A nanobody interface on a DUF1330 domain-containing protein

The surface covered by the nanobody was a largely helical face of a DUF1330 domain-containing protein from Pseudomonadota, where a hydrophobic patch lay among charged and polar residues. All structures and binding effects were predictions drawn from modelled interfaces, and none was measured.

Target sequence: MLKNKAAYLLFSFSQSENMKGFGTYARIADVILKKFGGELIIAGANASSISTFEGCWPAETGLSMIQFPSRQHLEDFWNCTEYQEIIEMRTNILKPNFTIGFSNK

Starting nanobody: EVQLVESGGGLVQPGRSLTLSCAASGFTINRPIMGWYRQAPGKQRELVAAIHREYISYADSVKGRFTISRDNAKNSIYLQMNSLRPEDTALYYCAAQLGRGFNNQYWGQGTQVTVSS

Structure prediction before any mutation:
């Protein structure tokens, strides 16, 4: 049996007012994550699309999620040199609130 | 001083090919994201192709016809444009993103490509 549990990279962020060049970063990052089997399944839910039912959610804070075929695929993507070289192009625009990985049991 | 100089634009007939060049100075091109953008009259500037290390992305409208490449020895990127269509008519820009936020995005002056019979 070769059944792997899917893993998810969930990240929350605030946006800067200057989004210039983000599109180029996003296109290259998408090519990299797809090499590792990743798929962006929630693309930038922003504050206007987020309802807070319990707890606190920071104002002006968005949410994205990438699905990977396994925990190993997620970790290989995150740790690869080619992604780490461009990570600041994202974090200067989508300033991290948190970035976490998880999977089902 | 960071500079990007495009060349190779011109007037060509539909179905023909053209190669654009972008020579970079003031930085080495091997680690930043490099790209080609274009802007047609009355339209917004759009990304045509981007390259970072071995990773390449193309706009859907040019896939299979255009090829971006990099020559580290000449500190240059290229755009090979095959099967040109009138819709490819635009001012083509080279751009570099130097990995330190978007305040470090640099542009060339552009080179005109006109596809007309």
């Amino acid at each position: 049996m070769l059944k792997n549990k899917a893993a998810y990279l969930l990240f929350s962020f605030s946006q800067s007012e200057n989004m210039k060049g983000f599109g180029t970063y996003a296109r290259i990052a998408d090519v990299i994550l797809k090499k590792f089997g990743g798929e962006l399944i929630i693309a930038g839910a922003n504050a206007s699309s987020i309802s807070t039912f319990e707890g606190c959610w920071p104002a002006e804070t968005g949410l994205s999620m990438i699905q990977f075929p396994s925990r190993q695929h997620l970790e290989d993507f995150w740790n690869c040199t080619e992604y780490q070289e461009i990570i600041e192009m994202r974090t200067n625009i989508l300033k991290p609130n948190f970035t976490i990985g998880f999977s089902n049991k | 001083e960071v500079q990007l100089v495009e060349s190779g634009g011109g007037l060509v007939q539909p179905g023909r090919s053209l190669t654009l060049s972008c020579a970079a100075s003031g930085f080495t091109i091997n680690r930043p994201i490099m790209g080609w953008y274009r802007q047609a009259p009355g339209k917004q500037r759009e990304l045509v192709a981007a390259i970072h290390r071995e990773y390449i992305s193309y706009a859907d409208s040019v896939k299979g016809r255009f090829t971006i490449s990099r020559d580290n020895a000449k500190n240059s990127i290229y755009l090979q444009m095959n099967s040109l269509r009138p819709e490819d008519t635009a001012l083509y820009y080279c751009a570099a993103q130097l990995g330190r936020g978007f305040n470090n995005q640099y542009w060339g002056q552009g080179t005109q490509v006109t596809v007309s019979s």

Residues were numbered sequentially along each chain, without an antibody scheme. Each design was made from and compared with the best so far, termed the reference.

(1) His52 to Val and Ile56 to Asn were combined in binder CDR2. His52 had contacted target Ile28 and Ile86 and hydrogen-bonded to Glu85 and the Glu82 backbone, whereas Ile56 had grazed target Ile28 and Val31. The variant was predicted to perform far worse than the reference. No reliable binding pose emerged, possibly because the histidine ring was lost, although the substitutions were not separated.

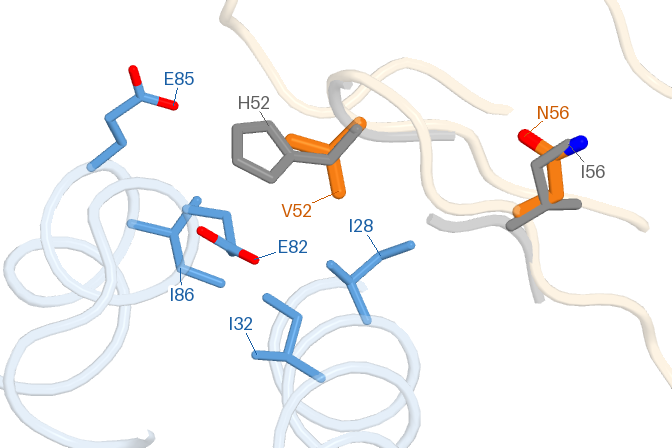
His52 to Val and Ile56 to Asn, overlaid on the earlier pose, with old side chains gray, new ones orange and target residues, including Ile28, Glu82 and Glu85, blue. In every panel, a dashed line is a polar contact in that particular model; some don't hold up in repeat predictions, and the text doesn't count them.

(2) Tyr55 to Asp replaced a CDR2 ring that lay against target Val31 and Ile32 and hydrogen-bonded to Lys35 and Glu82. The prediction was a regression from the reference. The binder could not be placed confidently; aspartate probably suited neither the hydrophobic residues nor the acidic Glu82.

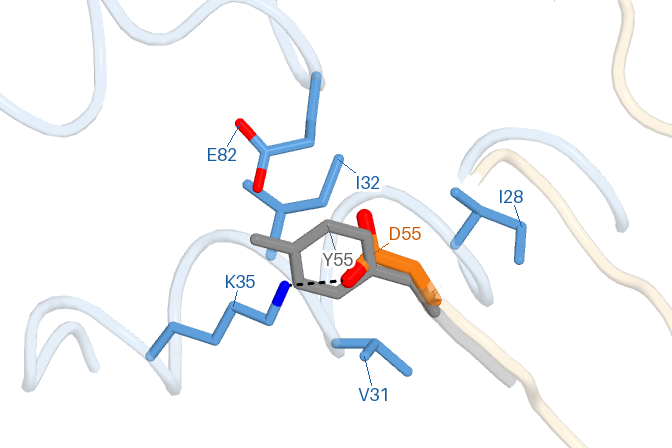
Tyr55 to Asp beside target Val31, Ile32, Lys35 and Glu82.

(3) Gln105 to Glu altered a CDR3 residue that had skimmed target loop residues Lys20 and Gly21. The computed effect was inconsequential, and the reference was kept. Glu105 rested against target Lys20, a contact perhaps too peripheral to matter despite the complementary charges.

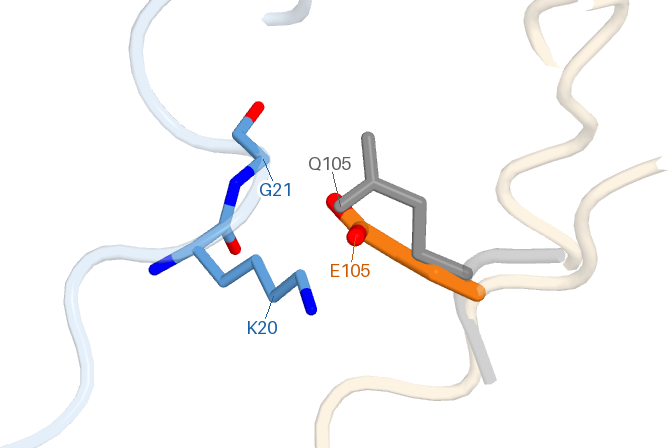
Gln105 to Glu beside target Lys20 and Gly21.

(4) Ser57 to Gln lengthened a CDR2 side chain that sat against target Arg27. In the prediction, the variant performed far worse than the reference. Its binding mode was unresolved, which suggested little room beside this target helix.

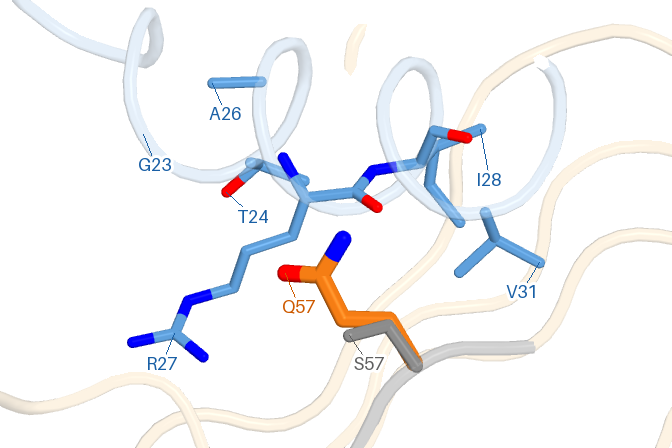
Ser57 to Gln, overlaid on the earlier pose, near target Thr24, Arg27 and Ile28.

(5) Glu54 to Asp was paired with Ser57 to Asp in CDR2. Glu54 had lain near the like-charged target Glu82, and Ser57 against target Arg27. A large regression was predicted. No dependable pose was found, so the nearby arginine apparently did not rescue the added acid, though either substitution could have been responsible.

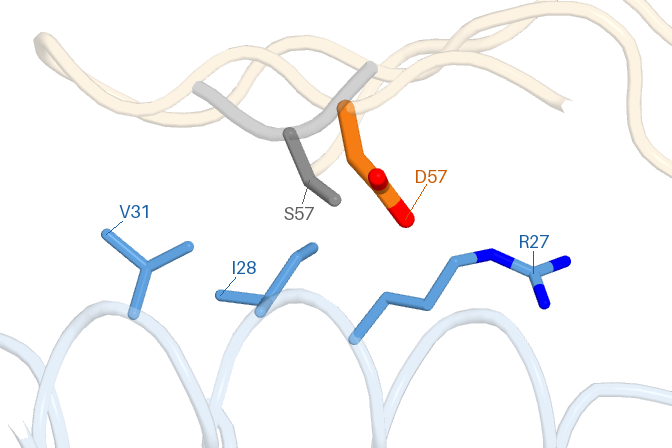
Ser57 to Asp near target Arg27, Ile28 and Val31.

(6) Gly99 to Ala added a methyl group where CDR3 had only brushed target Glu88 and Met89. The substitution was computed to be beneficial, and this design became the reference. Ala99 packed against target Met89, and the backbones of Ala99 and Gly101 hydrogen-bonded to target Asn92. Binder Asn103 also gained packing and a hydrogen bond with Met89. The methyl probably filled a small gap while steadying the loop.

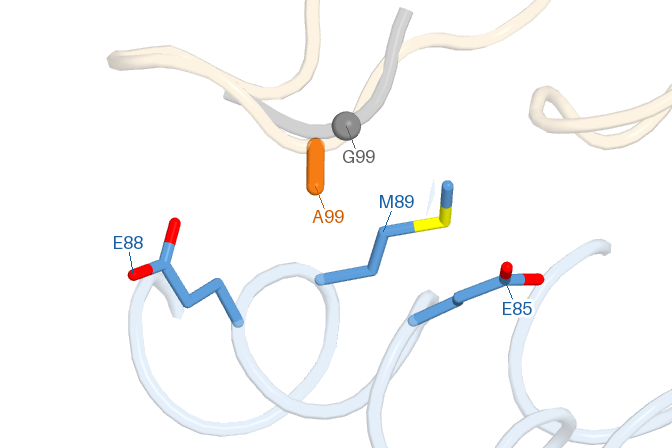
Gly99 to Ala beside target Glu85, Glu88 and Met89.

(7) Ser57 to Gln, at the contact with target Arg27, recurred with Ala99 in place. The variant was predicted to fare far worse than the reference. It again lacked a credible pose, consistent with a local space limit that the CDR3 change did not relieve.

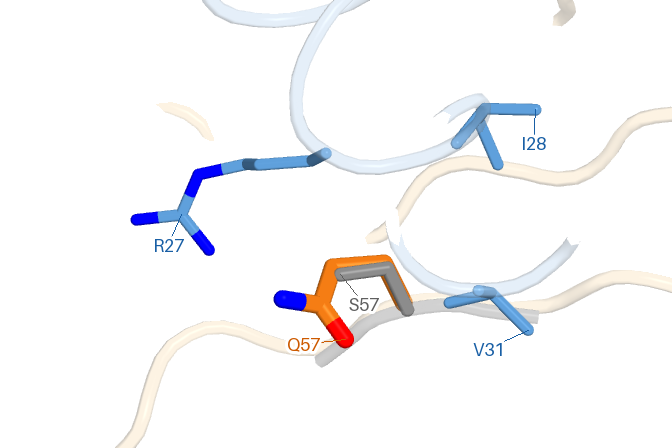
Ser57 to Gln beside target Arg27, Ile28 and Val31.

(8) Ala50 to Phe enlarged a CDR2 residue that rested on target Ile28. The modelled result was a severe regression. No convincing complex formed, presumably because the ring could not fit where a methyl already reached the target.

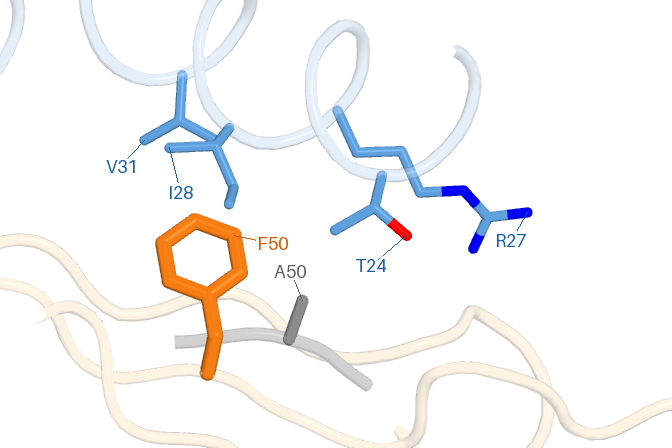
Ala50 to Phe near target Thr24, Arg27 and Ile28.

(9) Ile33 to Phe changed a CDR1 residue that bridged target Thr24 and Ile28 on one side and Ile86 and Met89 on the other. The computed effect was strongly detrimental. The pose became uncertain, suggesting that this hydrophobic site depended on side-chain shape and size.

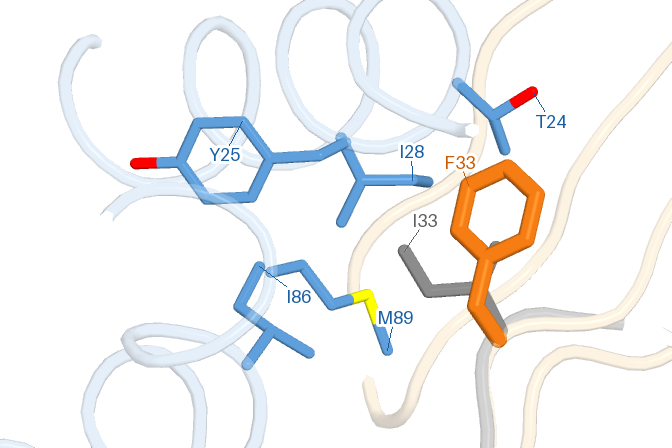
Ile33 to Phe, overlaid on the earlier pose, among target Thr24, Ile28, Ile86 and Met89.

(10) Arg31 to Tyr in CDR1 accompanied Gly101 to His in CDR3. Arg31 had lightly touched target Glu85, and the Gly101 backbone had bonded to target Asn92. Predicted performance was worse than that of the reference. Tyr31 only grazed target Glu85 and Ile86, His101 held no stable contact, and Ala99 lost its bond to Asn92. The loop may have needed glycine's flexibility, but neither substitution was tested alone.

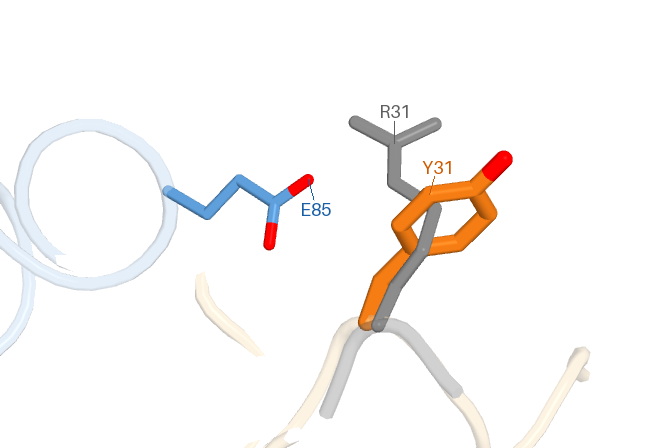
Arg31 to Tyr beside target Glu85.

(11) Tyr55 to Leu and Tyr58 to Phe were combined in CDR2. Tyr55 had engaged target Val31, Ile32, Lys35 and Glu82, while the Tyr58 backbone had bonded to target Arg27. The pair gave a large predicted regression, with no trustworthy pose. Because phenylalanine could in principle keep a backbone bond, loss of Tyr55 was the likelier, though unproven, cause.

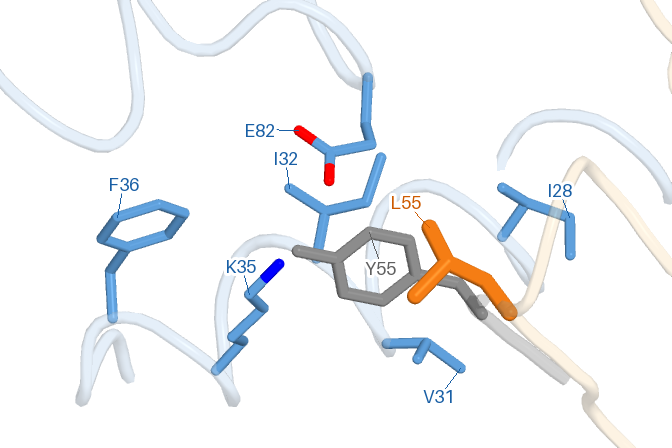
Tyr55 to Leu near target Val31, Ile32, Lys35 and Glu82.

(12) Arg53 to His replaced a CDR2 residue that lay against target Glu82 and formed a salt bridge with Glu85. The substitution was computed to be highly beneficial and was carried into the reference. His53 contacted both glutamates and hydrogen-bonded to Glu85. Binder Ala99 gained packing with target Glu88, while Tyr55 lost its bond to Glu82. The compact ring may have allowed better seating, although the contacts did not explain so large a gain.

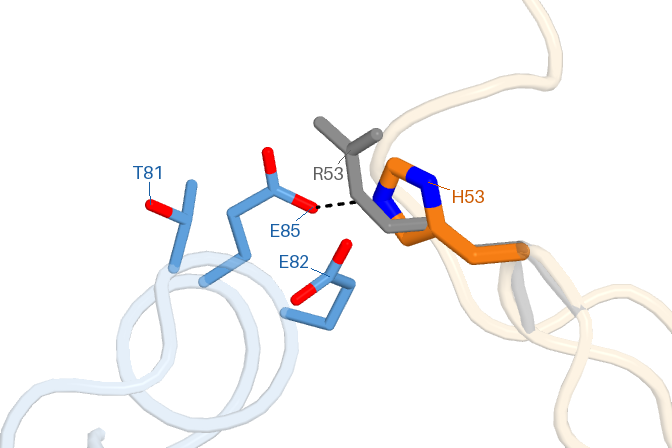
Arg53 to His beside target Thr81, Glu82 and Glu85.

(13) Arg31 to His was made together with His52 to Ala. Arg31 had by now rested on target Glu85, and His52 on target Ile28, Glu82, Glu85 and Ile86. The variant was predicted to perform far worse than the reference. His31 scarcely reached Glu85, and Ala52 retained only Ile28, losing the bond to the Glu82 backbone. A cavity at position 52 was a plausible cause, but its contribution was not isolated.

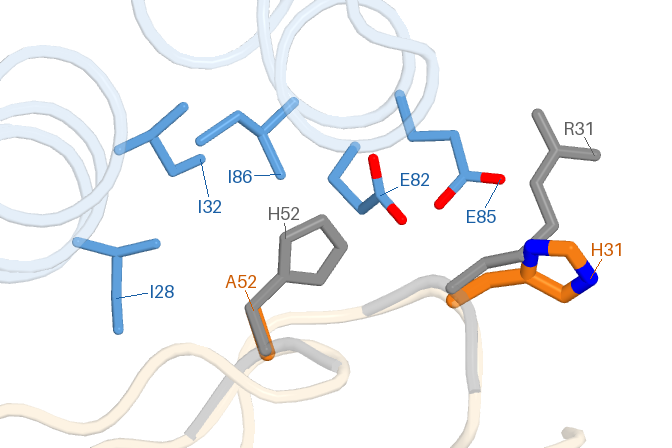
His52 to Ala and Arg31 to His near target Ile28, Glu82, Glu85 and Ile86.

(14) His53 to Leu exchanged the CDR2 ring that touched target Glu82 and bonded to Glu85. The prediction showed a steep regression. Leu53 kept only Glu82; binder His52 lost packing with both glutamates and Ala99 with target Glu88, although Tyr55 regained its Glu82 bond. Taken with the arginine result, this suggested that the acidic site preferred a side chain both compact and polar.

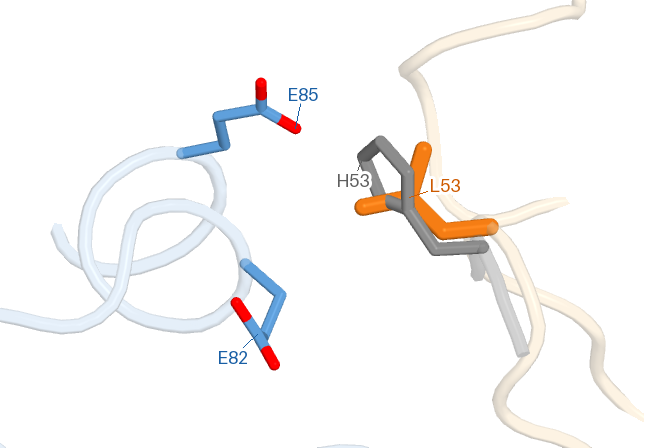
His53 to Leu beside target Glu82 and Glu85.

(15) His52 to Phe was combined with Asn104 to Lys in CDR3. His52 had occupied the site between target Ile28, Glu82, Glu85 and Ile86, while Asn104 had brushed target Lys20. The computed effect was beneficial, and both substitutions entered the reference. Phe52 kept that packing without the bond to the Glu82 backbone, Lys104 remained marginal, and binder His53 lost packing with Glu85. A more hydrophobic ring may have suited the isoleucines, though neither substitution could be credited alone.

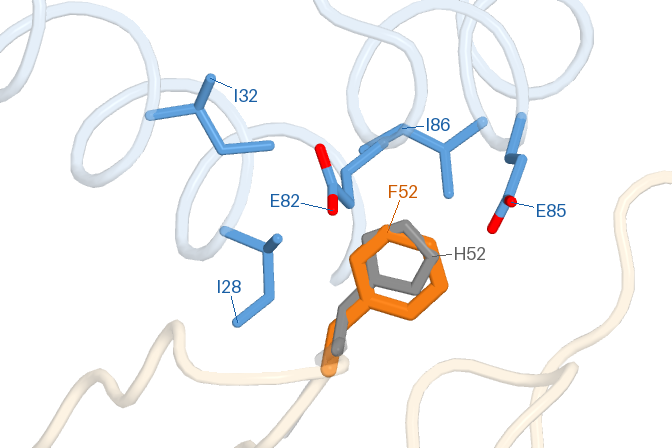
His52 to Phe among target Ile28, Glu82, Glu85 and Ile86.

(16) Phe102 to Tyr added a hydroxyl to a CDR3 residue that lay against target Asn18, Asn92 and Ile93 and bonded through its backbone to Lys20. The variant was predicted to perform on par with the reference and was not retained. Tyr102 preserved these contacts and added hydrogen bonds to the Asn18 and Asn92 backbones, which perhaps only repaid the cost of displacing water.

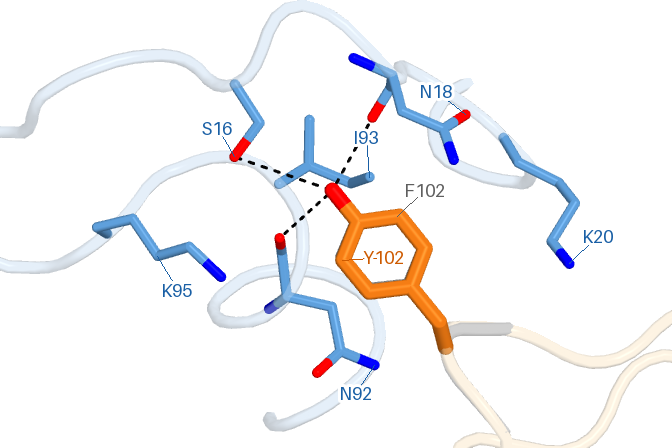
Phe102 to Tyr near target Asn18, Lys20, Asn92 and Ile93.

(17) Ala59 to Val enlarged a CDR2 residue in slight contact with target Arg27. Essentially no change was predicted, and the reference stood. Val59 still only grazed Arg27, and binder Ser57 lost a hydrogen bond to it, which suggested that this bond contributed little.

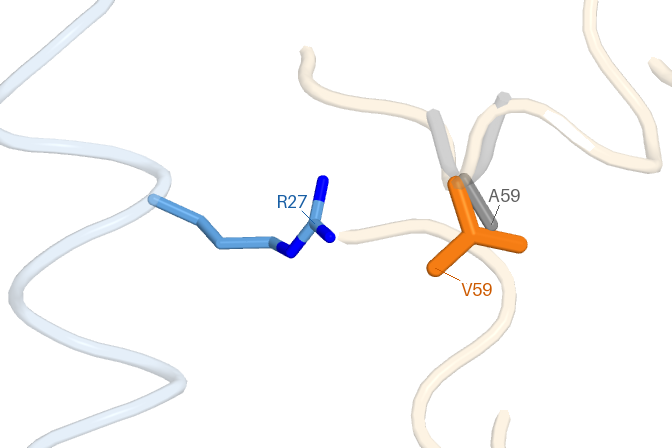
Ala59 to Val beside target Arg27.

The best design overall was design 15, which carried His52 to Phe, Arg53 to His, Gly99 to Ala and Asn104 to Lys. It was predicted to bind far better than the starting nanobody, and its interface was modelled with confidence.

Final nanobody: EVQLVESGGGLVQPGRSLTLSCAASGFTINRPIMGWYRQAPGKQRELVAAIFHEYISYADSVKGRFTISRDNAKNSIYLQMNSLRPEDTALYYCAAQLARGFNKQYWGQGTQVTVSS

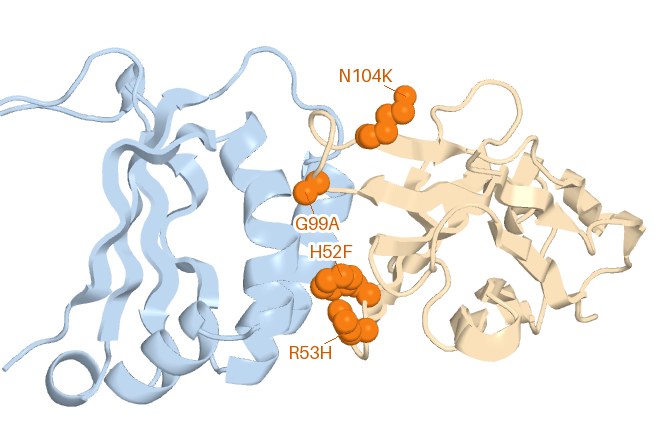
The final complex, with the target pale blue, the binder pale orange and side chains differing from the start as orange spheres.

Overall, the predictions favored a binder that fitted closely over target Ile28, Ile86 and Met89, with a branched aliphatic residue at binder position 33, a small one at 50 and an aromatic ring at 52. At the charged rim they favored a compact, polar histidine at 53 facing target Glu82 and Glu85, a tyrosine at 55 spanning target Val31, Ile32 and Lys35, and a small serine at 57 beside target Arg27. In CDR3, Ala99 against target Met89 was preferred, with Gly101 retained and the loop backbone bonded to target Asn92.

The predictions disfavored added bulk at binder positions 33, 50 and 57, leucine or arginine at 53, and designs lacking a ring at 52 or 55. Conservative substitutions at 59, 102 and 105 made little predicted difference, even when they added contacts.